Recognition of a Chloroflexota MPN domain by a nanobody

A surface that mixes exposed hydrocarbon with acidic side chains and open backbone poses a double problem. A partner must cover the nonpolar groups while compensating the polar ones for any water it displaces. The target here, an MPN domain-containing protein from Chloroflexota, presents such a surface to a nanobody. Every structure and binding outcome described is a computed prediction, not a measurement.

Target sequence: MSEIDNAFRNIVHKKIIYTVIMKIIIPRLIISKLIEHSLIEDPKECCGYLMGKENEVESIFNCKNIHESPVKRYSVDPLDQISAEKYADENKLDVIAIYHSHTLSQAYPSPTDVSNAVESGWTQPIYVLISLVEKTRPIIRAFNISEDKSVEEVIIEHDGEAYISPTENS

Starting nanobody: QVQLVETGGGLVQPGGSLKLSCAASGSVSRIILMGWYRQAPGKQRELVATMYTSGTTYSEDSVKGRFTISRDNAKNTVYLQMNSLKPEDTAVYYCNAFEEGGPSIQYWGQGTQVTVSS

Predicted starting complex, target first:
Amino acid sequence: MSEIDNAFRNIVHKKIIYTVIMKIIIPRLIISKLIEHSLIEDPKECCGYLMGKENEVESIFNCKNIHESPVKRYSVDPLDQISAEKYADENKLDVIAIYHSHTLSQAYPSPTDVSNAVESGWTQPIYVLISLVEKTRPIIRAFNISEDKSVEEVIIEHDGEAYISPTENS
Amino acid sequence: QVQLVETGGGLVQPGGSLKLSCAASGSVSRIILMGWYRQAPGKQRELVATMYTSGTTYSEDSVKGRFTISRDNAKNTVYLQMNSLKPEDTAVYYCNAFEEGGPSIQYWGQGTQVTVSS
Repeated sequence: MSEIDNAFRNIVHKKIIYTVIMKIIIPRLIISKLIEHSLIEDPKECCGYLMGKENEVESIFNCKNIHESPVKRYSVDPLDQISAEKYADENKLDVIAIYHSHTLSQAYPSPTDVSNAVESGWTQPIYVLISLVEKTRPIIRAFNISEDKSVEEVIIEHDGEAYISPTENS
Repeated sequence: QVQLVETGGGLVQPGGSLKLSCAASGSVSRIILMGWYRQAPGKQRELVATMYTSGTTYSEDSVKGRFTISRDNAKNTVYLQMNSLKPEDTAVYYCNAFEEGGPSIQYWGQGTQVTVSS
């Protein structure tokens, strides 16, 4: 492959990266509820929805995981899915994200997570994952999963200060 | 990959009864919930009654005591026995099924008309 072809491919990929870089705003109290739900259900995976307007999360809707193998997989209880959709409609909110926890692995979509997102047609919501591989240090990450099965990380911002100054000598 | 076919709708007098059937075919092994919604003209679709494959049921308050959901697991069929029918029960009744997943995939039937009128 020529050097010109390589340079062109790099420019195209750079444009794609710029156009899909996005962020989700999750208030710290909702982040704490994500962690709480994940730890309460551990060693089972938790799941649910984050609701709000545009990219700003306003509320969390916890769901039951009814998968037959809930330590490694999740399935949202359909009655909770029905209730979540009703709650969103009544409050004029959108489902911004679907979340679940990984109790024994990293905060990244598994091949099964990606396939399920594409096969179910749920590629518009952001996928938020909580890893409990270190129980006292939960890791929360967010992703877009596209119809072509590509995964792009989404930046999580919270409602606190963007920078915390070092502590002065006391 | 799952097809749902409703039967049993029709015209009935107030106080009468109807039994709806919904047969599921195709890739039915992953279905975990089957049930009934209804939509009256100009209104939003609403859940009526639904049943997990485990046998646990849920019904809306407005139909409790009058409507009973049941299933035949061998035929992958759910039934809605509707008793003491009222004019406000007039609607198109849709079968719905949820497939196991995160999130769950929904399937819908084409609907069957129920009309309660003197």

Numbering is sequential along each chain and follows no antibody scheme. At the start, the binder's Ile32 and Leu33 (CDR1), Tyr52 and Tyr58 (CDR2) and Phe98 (CDR3) gather around target Pro78 and Leu79. CDR3 continues along target residues 74 to 76 toward Ser120 and Trp122. All mutations are in the binder, and each mutant is built on the best design so far.

1. Ile105Arg replaces a CDR3 side chain that rests on target Ser120. The predicted outcome, compared with the starting design, is a gain, and the mutation is carried forward. Arginine keeps the Ser120 contact, while binder Phe98 reaches target Gln81 and binder Gln106 forms a hydrogen bond with target Glu85. Some other contacts lapse. A long cationic chain plausibly suits this acidic neighborhood better than a branched hydrocarbon, although no salt bridge appears.

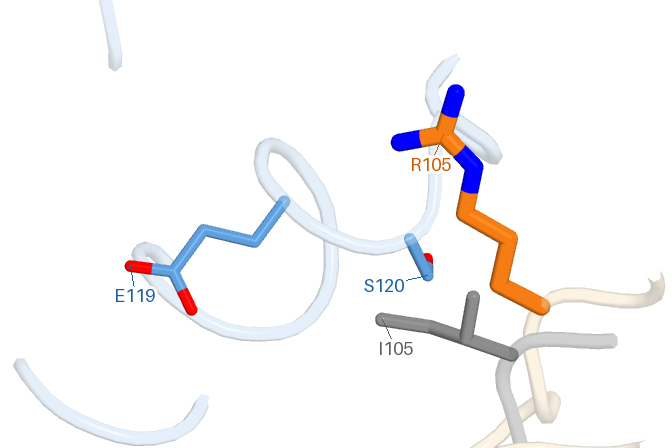
Ile105Arg, with the old side chain in gray, the new one in orange, and target Glu119 and Ser120 in blue. In every panel, a dashed line is a polar contact in that particular model; the text follows the consensus of the predictions, so the two can differ.

2. Pro103Gln alters the CDR3 residue seated against target Ile98 and Trp122. Relative to the best design so far, predicted binding deteriorates, and proline stays. Glutamine keeps those neighbors, meets target Tyr49 and hydrogen-bonds to target Tyr74, but the loop's backbone bonds rearrange. Proline's rigid, nonpolar ring probably serves this hydrophobic patch better than a flexible amide.

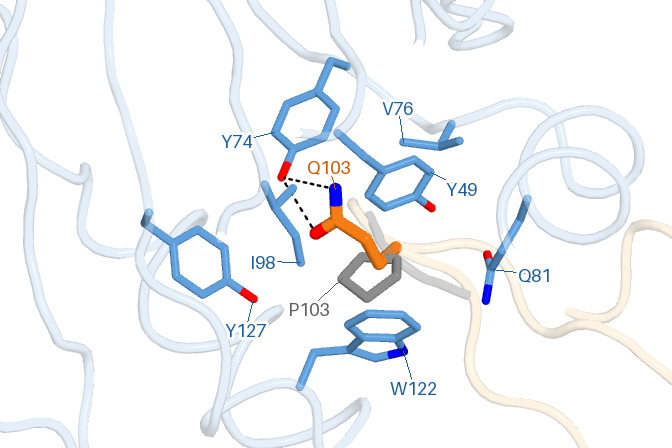
Pro103Gln among target Tyr49, Tyr74, Ile98 and Trp122.

3. Gln106Phe exchanges the CDR3 amide bonded to target Glu85 for an aromatic ring. It pushes predicted binding sharply downward and is discarded. The ring only grazes target Gln81, the bond to Glu85 is gone, and the binder shifts on the target. The likely difficulty is accommodating a bulky nonpolar group in polar surroundings.

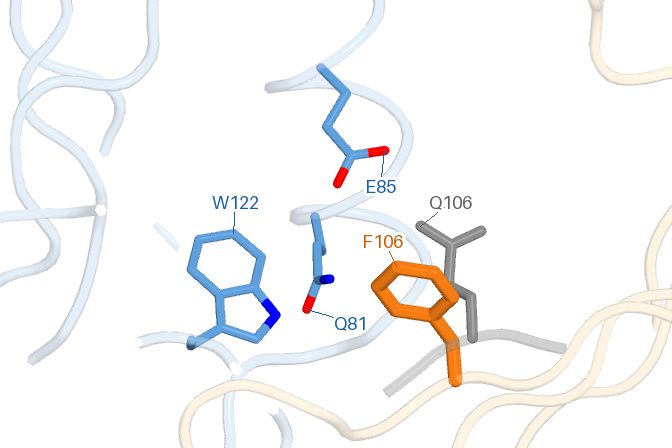
Gln106Phe with target Gln81, Glu85 and Trp122.

4. Glu100Gly/Gln106Glu changes CDR3 residues that hydrogen-bond to target Ser75 and Glu85, respectively. Placed in the best design so far, the pair leaves modelled binding about where it was and is not kept. Gly100 hardly reaches Ser75, Glu106 has no stable partner, and the binder settles differently, with its Leu33 against target Leu79 and its Tyr52 against target Ile66. Either the lost bonds are worth little or the new contacts offset them.

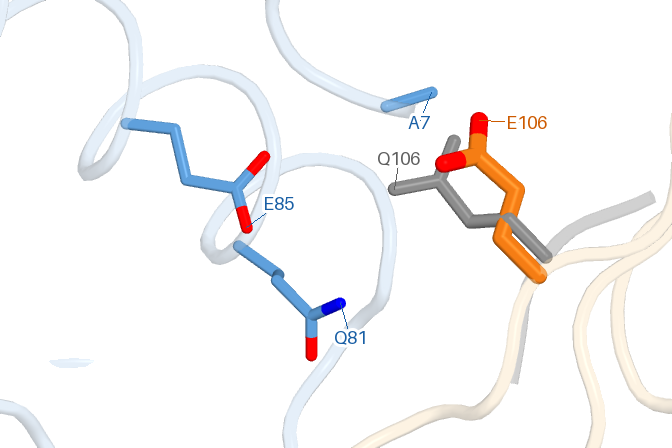
Gln106Glu with target Ala7, Gln81 and Glu85.

5. Gln106Arg puts a positive charge in place of the amide bonded to target Glu85. The computed outcome is a wash, so glutamine remains. Arginine forms a salt bridge with Glu85, and binder Ser104 bonds to the backbone of target Val76. The ion pair may do little more than repay the cost of stripping water from its charges.

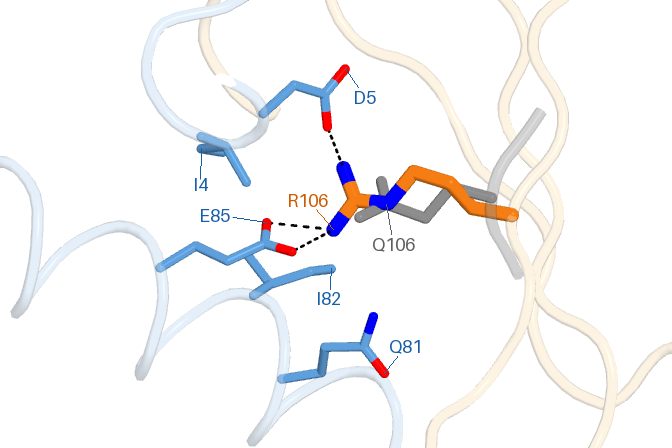
Gln106Arg near target Gln81, Ile82 and Glu85.

6. Glu100Gly/Ser104Pro removes the side chain bonded to target Ser75 and replaces a CDR3 serine whose backbone bonds to target Gln81. Predicted binding persists essentially unchanged, and neither mutation is retained. Gly100 has little contact, while Pro104 lies against target Val76 and Gln81 and makes a backbone hydrogen bond to target Trp122. The neighboring backbone bonds are redistributed, which suggests that the loop has more than one comparable way to lie here.

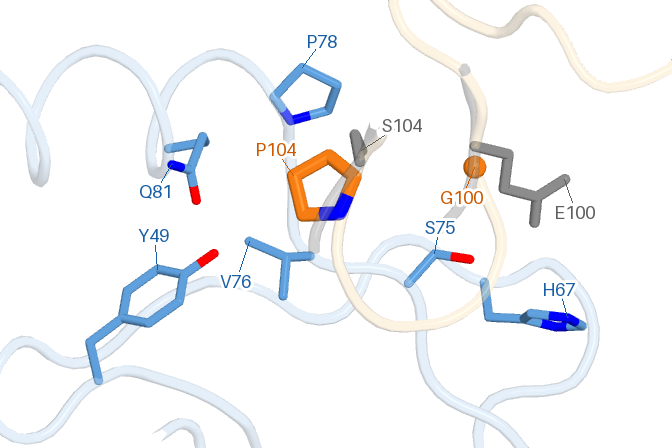
Glu100Gly/Ser104Pro with target His67, Ser75, Val76 and Gln81.

7. Glu100Phe substitutes a ring for the carboxylate bonded to target Ser75. In essence, it pushes predicted binding downward, and glutamate stays. Phenylalanine lies against target His67 and Ser75, but the binder moves and its Gln106 loses the bond to target Glu85. Making room for the ring apparently costs more across the interface than it returns locally.

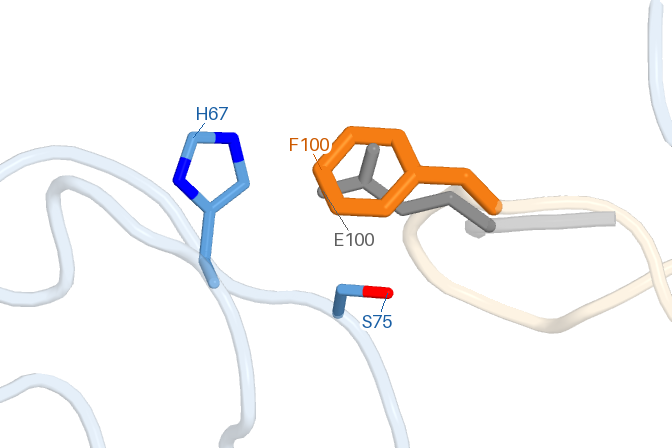
Glu100Phe beside target His67 and Ser75.

8. Leu33Met/Tyr52Arg changes a CDR1 leucine touching target Pro78 and a CDR2 tyrosine that bonds to target Asp77 and leans on Leu79. The pair shifts modelled binding favorably, and both mutations are carried forward. Met33 spans Pro78 and Leu79, while Arg52 forms a salt bridge with Asp77 and still meets Leu79. Fuller coverage of the nonpolar patch or the new charge pairing could be responsible, and this mutant does not separate them.

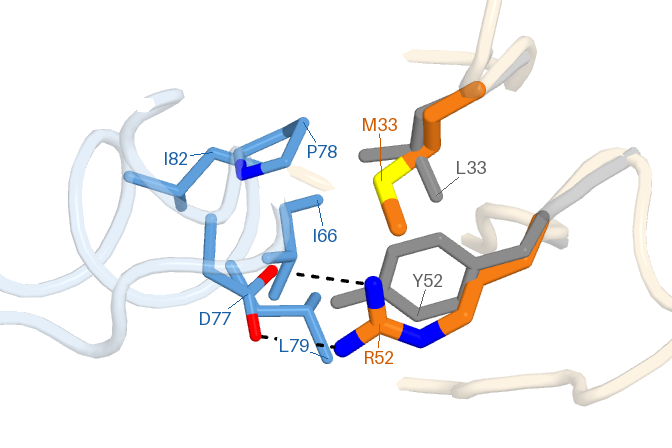
Leu33Met/Tyr52Arg around target Asp77, Pro78 and Leu79.

9. Thr50Arg lengthens a CDR2 residue that only brushes target Leu79. Against the best design so far, the predicted outcome is a loss, and threonine is kept. Arginine makes no more than glancing contact with target Ile66, while binder Phe98 and Gln106 let go of target Gln81 and Glu85. A large charged group with no partner may disturb the seating of its neighbors.

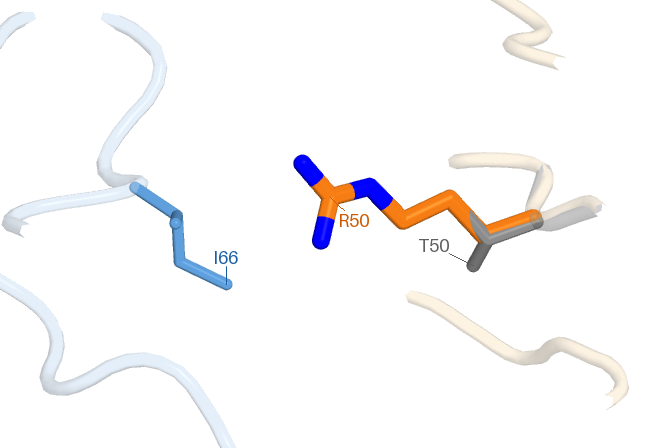
Thr50Arg near target Ile66, with the earlier binder superimposed on the new pose.

10. Gly102Ser/Arg105Asn alters a CDR3 glycine whose backbone bonds to target Tyr74, and the arginine that now both touches target Ser120 and bonds to the backbone of target Glu119. Predicted binding deteriorates, and the pair is dropped. Ser102 adds contact with Tyr74, including a bond to its backbone. Asn105 still meets Ser120 but lacks the Glu119 bond, and binder Gly101 releases target Ser75. The cost could lie in losing arginine's reach and charge, glycine's flexibility, or both.

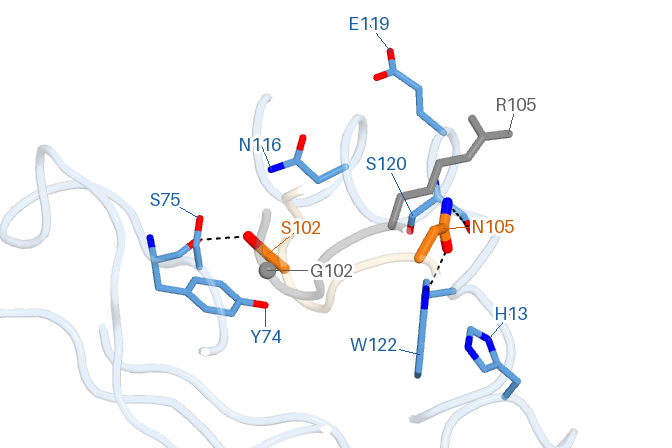
Gly102Ser/Arg105Asn with target Tyr74, Ser75, Glu119 and Ser120.

11. Arg52Lys swaps the cation that pairs with target Asp77 and rests on Leu79. It moves predicted binding essentially nowhere, so arginine remains. Lysine reproduces both interactions, with some exchange of hydrogen bonds along CDR3. The site appears to have no particular need for a guanidinium group.

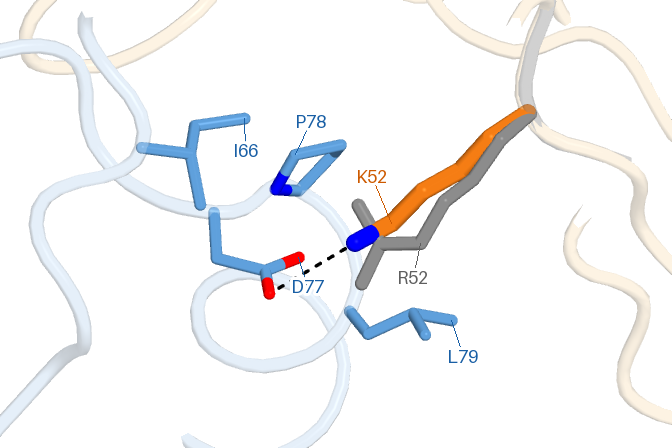
Arg52Lys beside target Asp77 and Leu79.

12. Gly101Asp adds an acidic side chain to a CDR3 residue whose backbone bonds to target Ser75. The mutation leaves computed binding about where it was and is not adopted. Aspartate preserves that bond, adds another to target His67 and forms a salt bridge with target Arg73. These polar contacts probably replace similarly favorable ones with water.

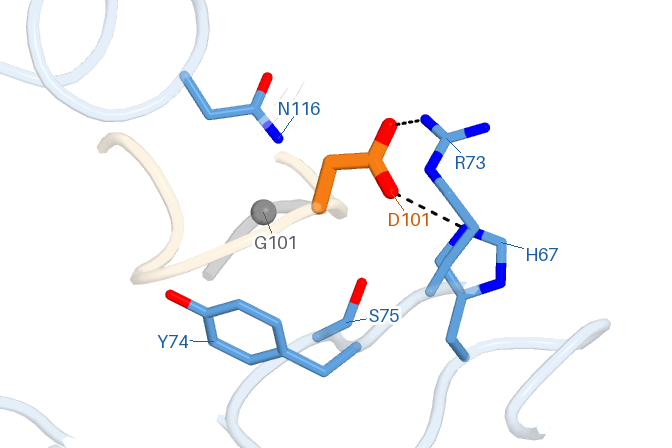
Gly101Asp with target His67, Arg73 and Ser75.

13. Arg52Ala/Gly101Lys truncates the partner of target Asp77 and Leu79 and extends the glycine bonded to target Ser75. The predicted outcome is a wash, and the best design so far stands. Ala52 makes no lasting contact, whereas Lys101 lies along target Glu119 and Ser120 and pairs with the Glu119 carboxylate. A gain at one position may cancel a loss at the other, or neither salt bridge may matter much.

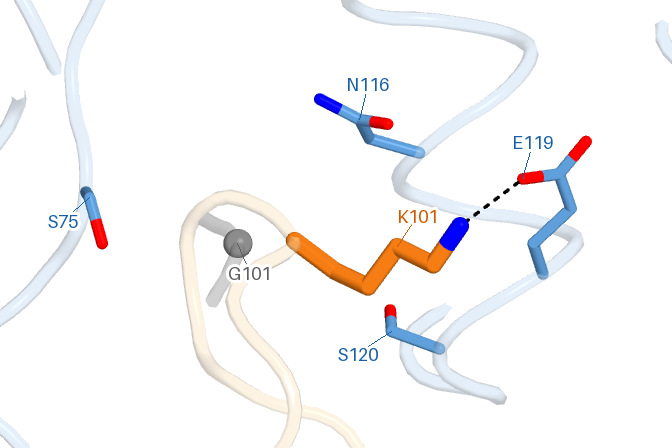
Gly101Lys with target Ser75, Asn116, Glu119 and Ser120.

14. Tyr58Arg/Glu100Phe replaces a CDR2 ring lying on target Leu79 and a glutamate that now only skims target His67 and Ser75. Predicted binding deteriorates severely, and the mutant is set aside. The binder cannot be placed reliably, so no contacts explain the result. Glu100Phe was unfavorable alone in an earlier design, and removing the aromatic cover from Leu79 may compound the damage.

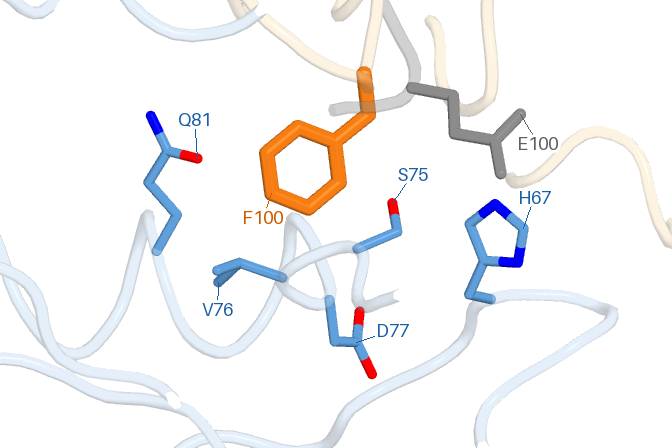
Glu100Phe near target His67 and Ser75, with the mutant superimposed on the earlier design's pose.

15. Gly101Tyr places an aromatic side chain on the residue whose backbone bonds to target Ser75. It pushes predicted binding upward and is carried forward. Tyrosine lies across the target's helical residues Asn116, Glu119 and Ser120, and its backbone now bonds to Asn116. Binder Glu100 engages Ser75, and binder Pro103 gains contact with target Tyr74. A broad ring probably buries more of this helix face than glycine or the charged side chains tried here.

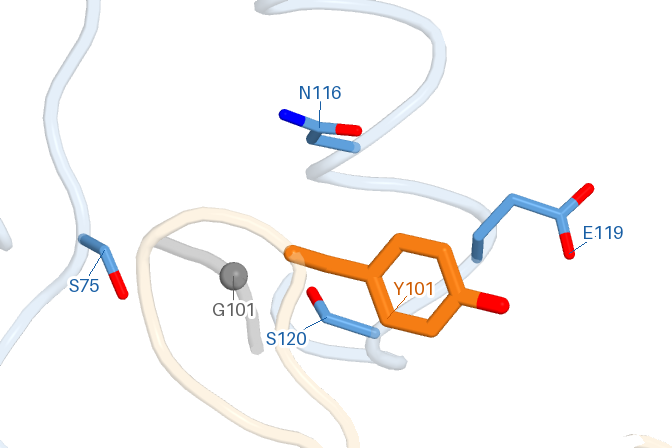
Gly101Tyr with target Ser75, Asn116, Glu119 and Ser120.

16. Tyr101Trp enlarges the ring covering target Asn116, Glu119 and Ser120. Placed in the best design so far, it leaves modelled binding much as it was, and tyrosine stays. Tryptophan covers the same residues and keeps the backbone bond to Asn116. The useful feature thus seems to be a flat aromatic face, with no special role for the hydroxyl.

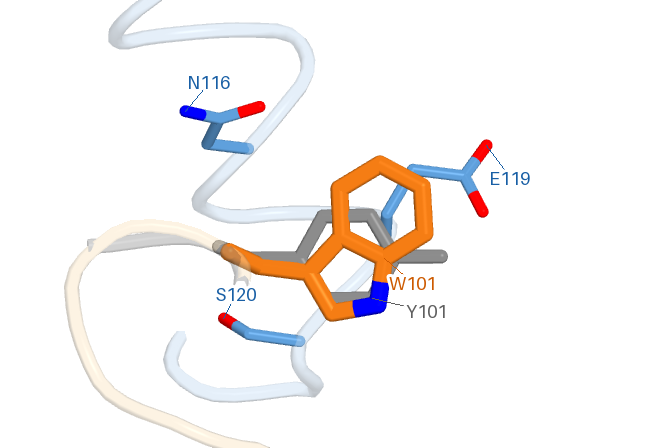
Tyr101Trp beside target Asn116, Glu119 and Ser120.

17. Ser104Lys lengthens a small CDR3 residue whose backbone now bonds to target Gln81 and Trp122. The predicted outcome is a large loss, and serine is retained. Lysine touches both residues and forms a salt bridge with target Glu85, but the backbone bonds vanish, as does that between binder Tyr101 and target Asn116. Since compact proline was tolerated in a double mutant, the long chain probably unseats the loop.

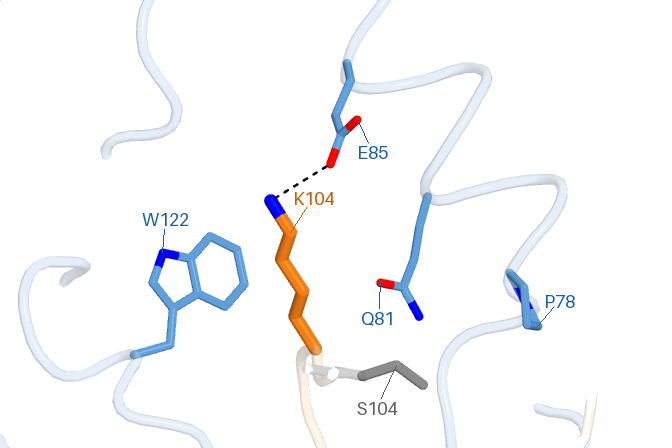
Ser104Lys among target Gln81, Glu85 and Trp122.

18. Arg52Tyr restores the original residue where arginine pairs with target Asp77 and touches Leu79. Predicted binding persists at about the same level, and arginine stays. Tyrosine hydrogen-bonds to Asp77 and spreads over target Ile66, Pro78 and Leu79, while binder Tyr101 loses its bond to target Asn116. This points to Met33 as the likelier source of the gain in mutant 8, although position 101 has changed in the meantime.

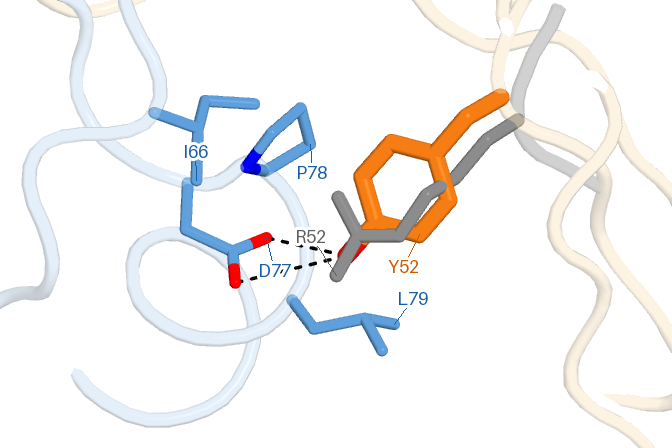
Arg52Tyr with target Ile66, Asp77, Pro78 and Leu79.

The best design overall is Leu33Met/Tyr52Arg/Gly101Tyr/Ile105Arg. It is predicted to bind far better than the starting nanobody, and its interface is modelled with confidence.

Final sequence: QVQLVETGGGLVQPGGSLKLSCAASGSVSRIIMMGWYRQAPGKQRELVATMRTSGTTYSEDSVKGRFTISRDNAKNTVYLQMNSLKPEDTAVYYCNAFEEYGPSRQYWGQGTQVTVSS

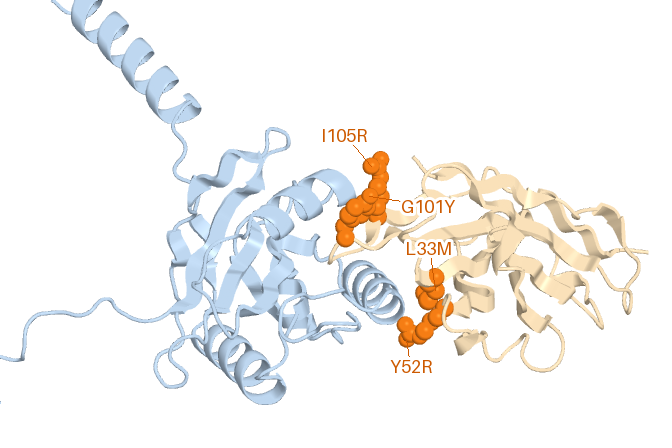
The whole final complex, with the target in pale blue, the binder in pale orange and the side chains that differ from the start as orange spheres.

The predictions favor a binder that covers the target's exposed side chains while keeping its own CDR3 backbone seated. Around target Pro78, Leu79 and Ile82, that cover comes from the nonpolar and aromatic side chains of binder Ile32, Met33, Tyr58 and Phe98, though positions 32 and 98 were never varied. Binder position 52, facing target Asp77, accepts arginine, lysine or tyrosine about equally.

Within CDR3, the predictions favor tyrosine or tryptophan at 101 against the target helix bearing Asn116, proline at 103 against target Tyr74, Ile98 and Trp122, a compact residue at 104, and arginine at 105 beside target Ser120. Binder Gly102 bonds backbone to backbone with target Val76 and seems worth keeping, although it was changed only as part of a pair. Position 106, opposite target Glu85, tolerates the polar side chains tried.

The predictions disfavor phenylalanine at binder positions 100 and 106, arginine at 50, glutamine at 103 and lysine at 104. They also give little reason to pursue salt bridges for their own sake: no single mutation that adds one improves predicted binding, and the one that also sacrifices the loop's backbone hydrogen bonds makes it far worse.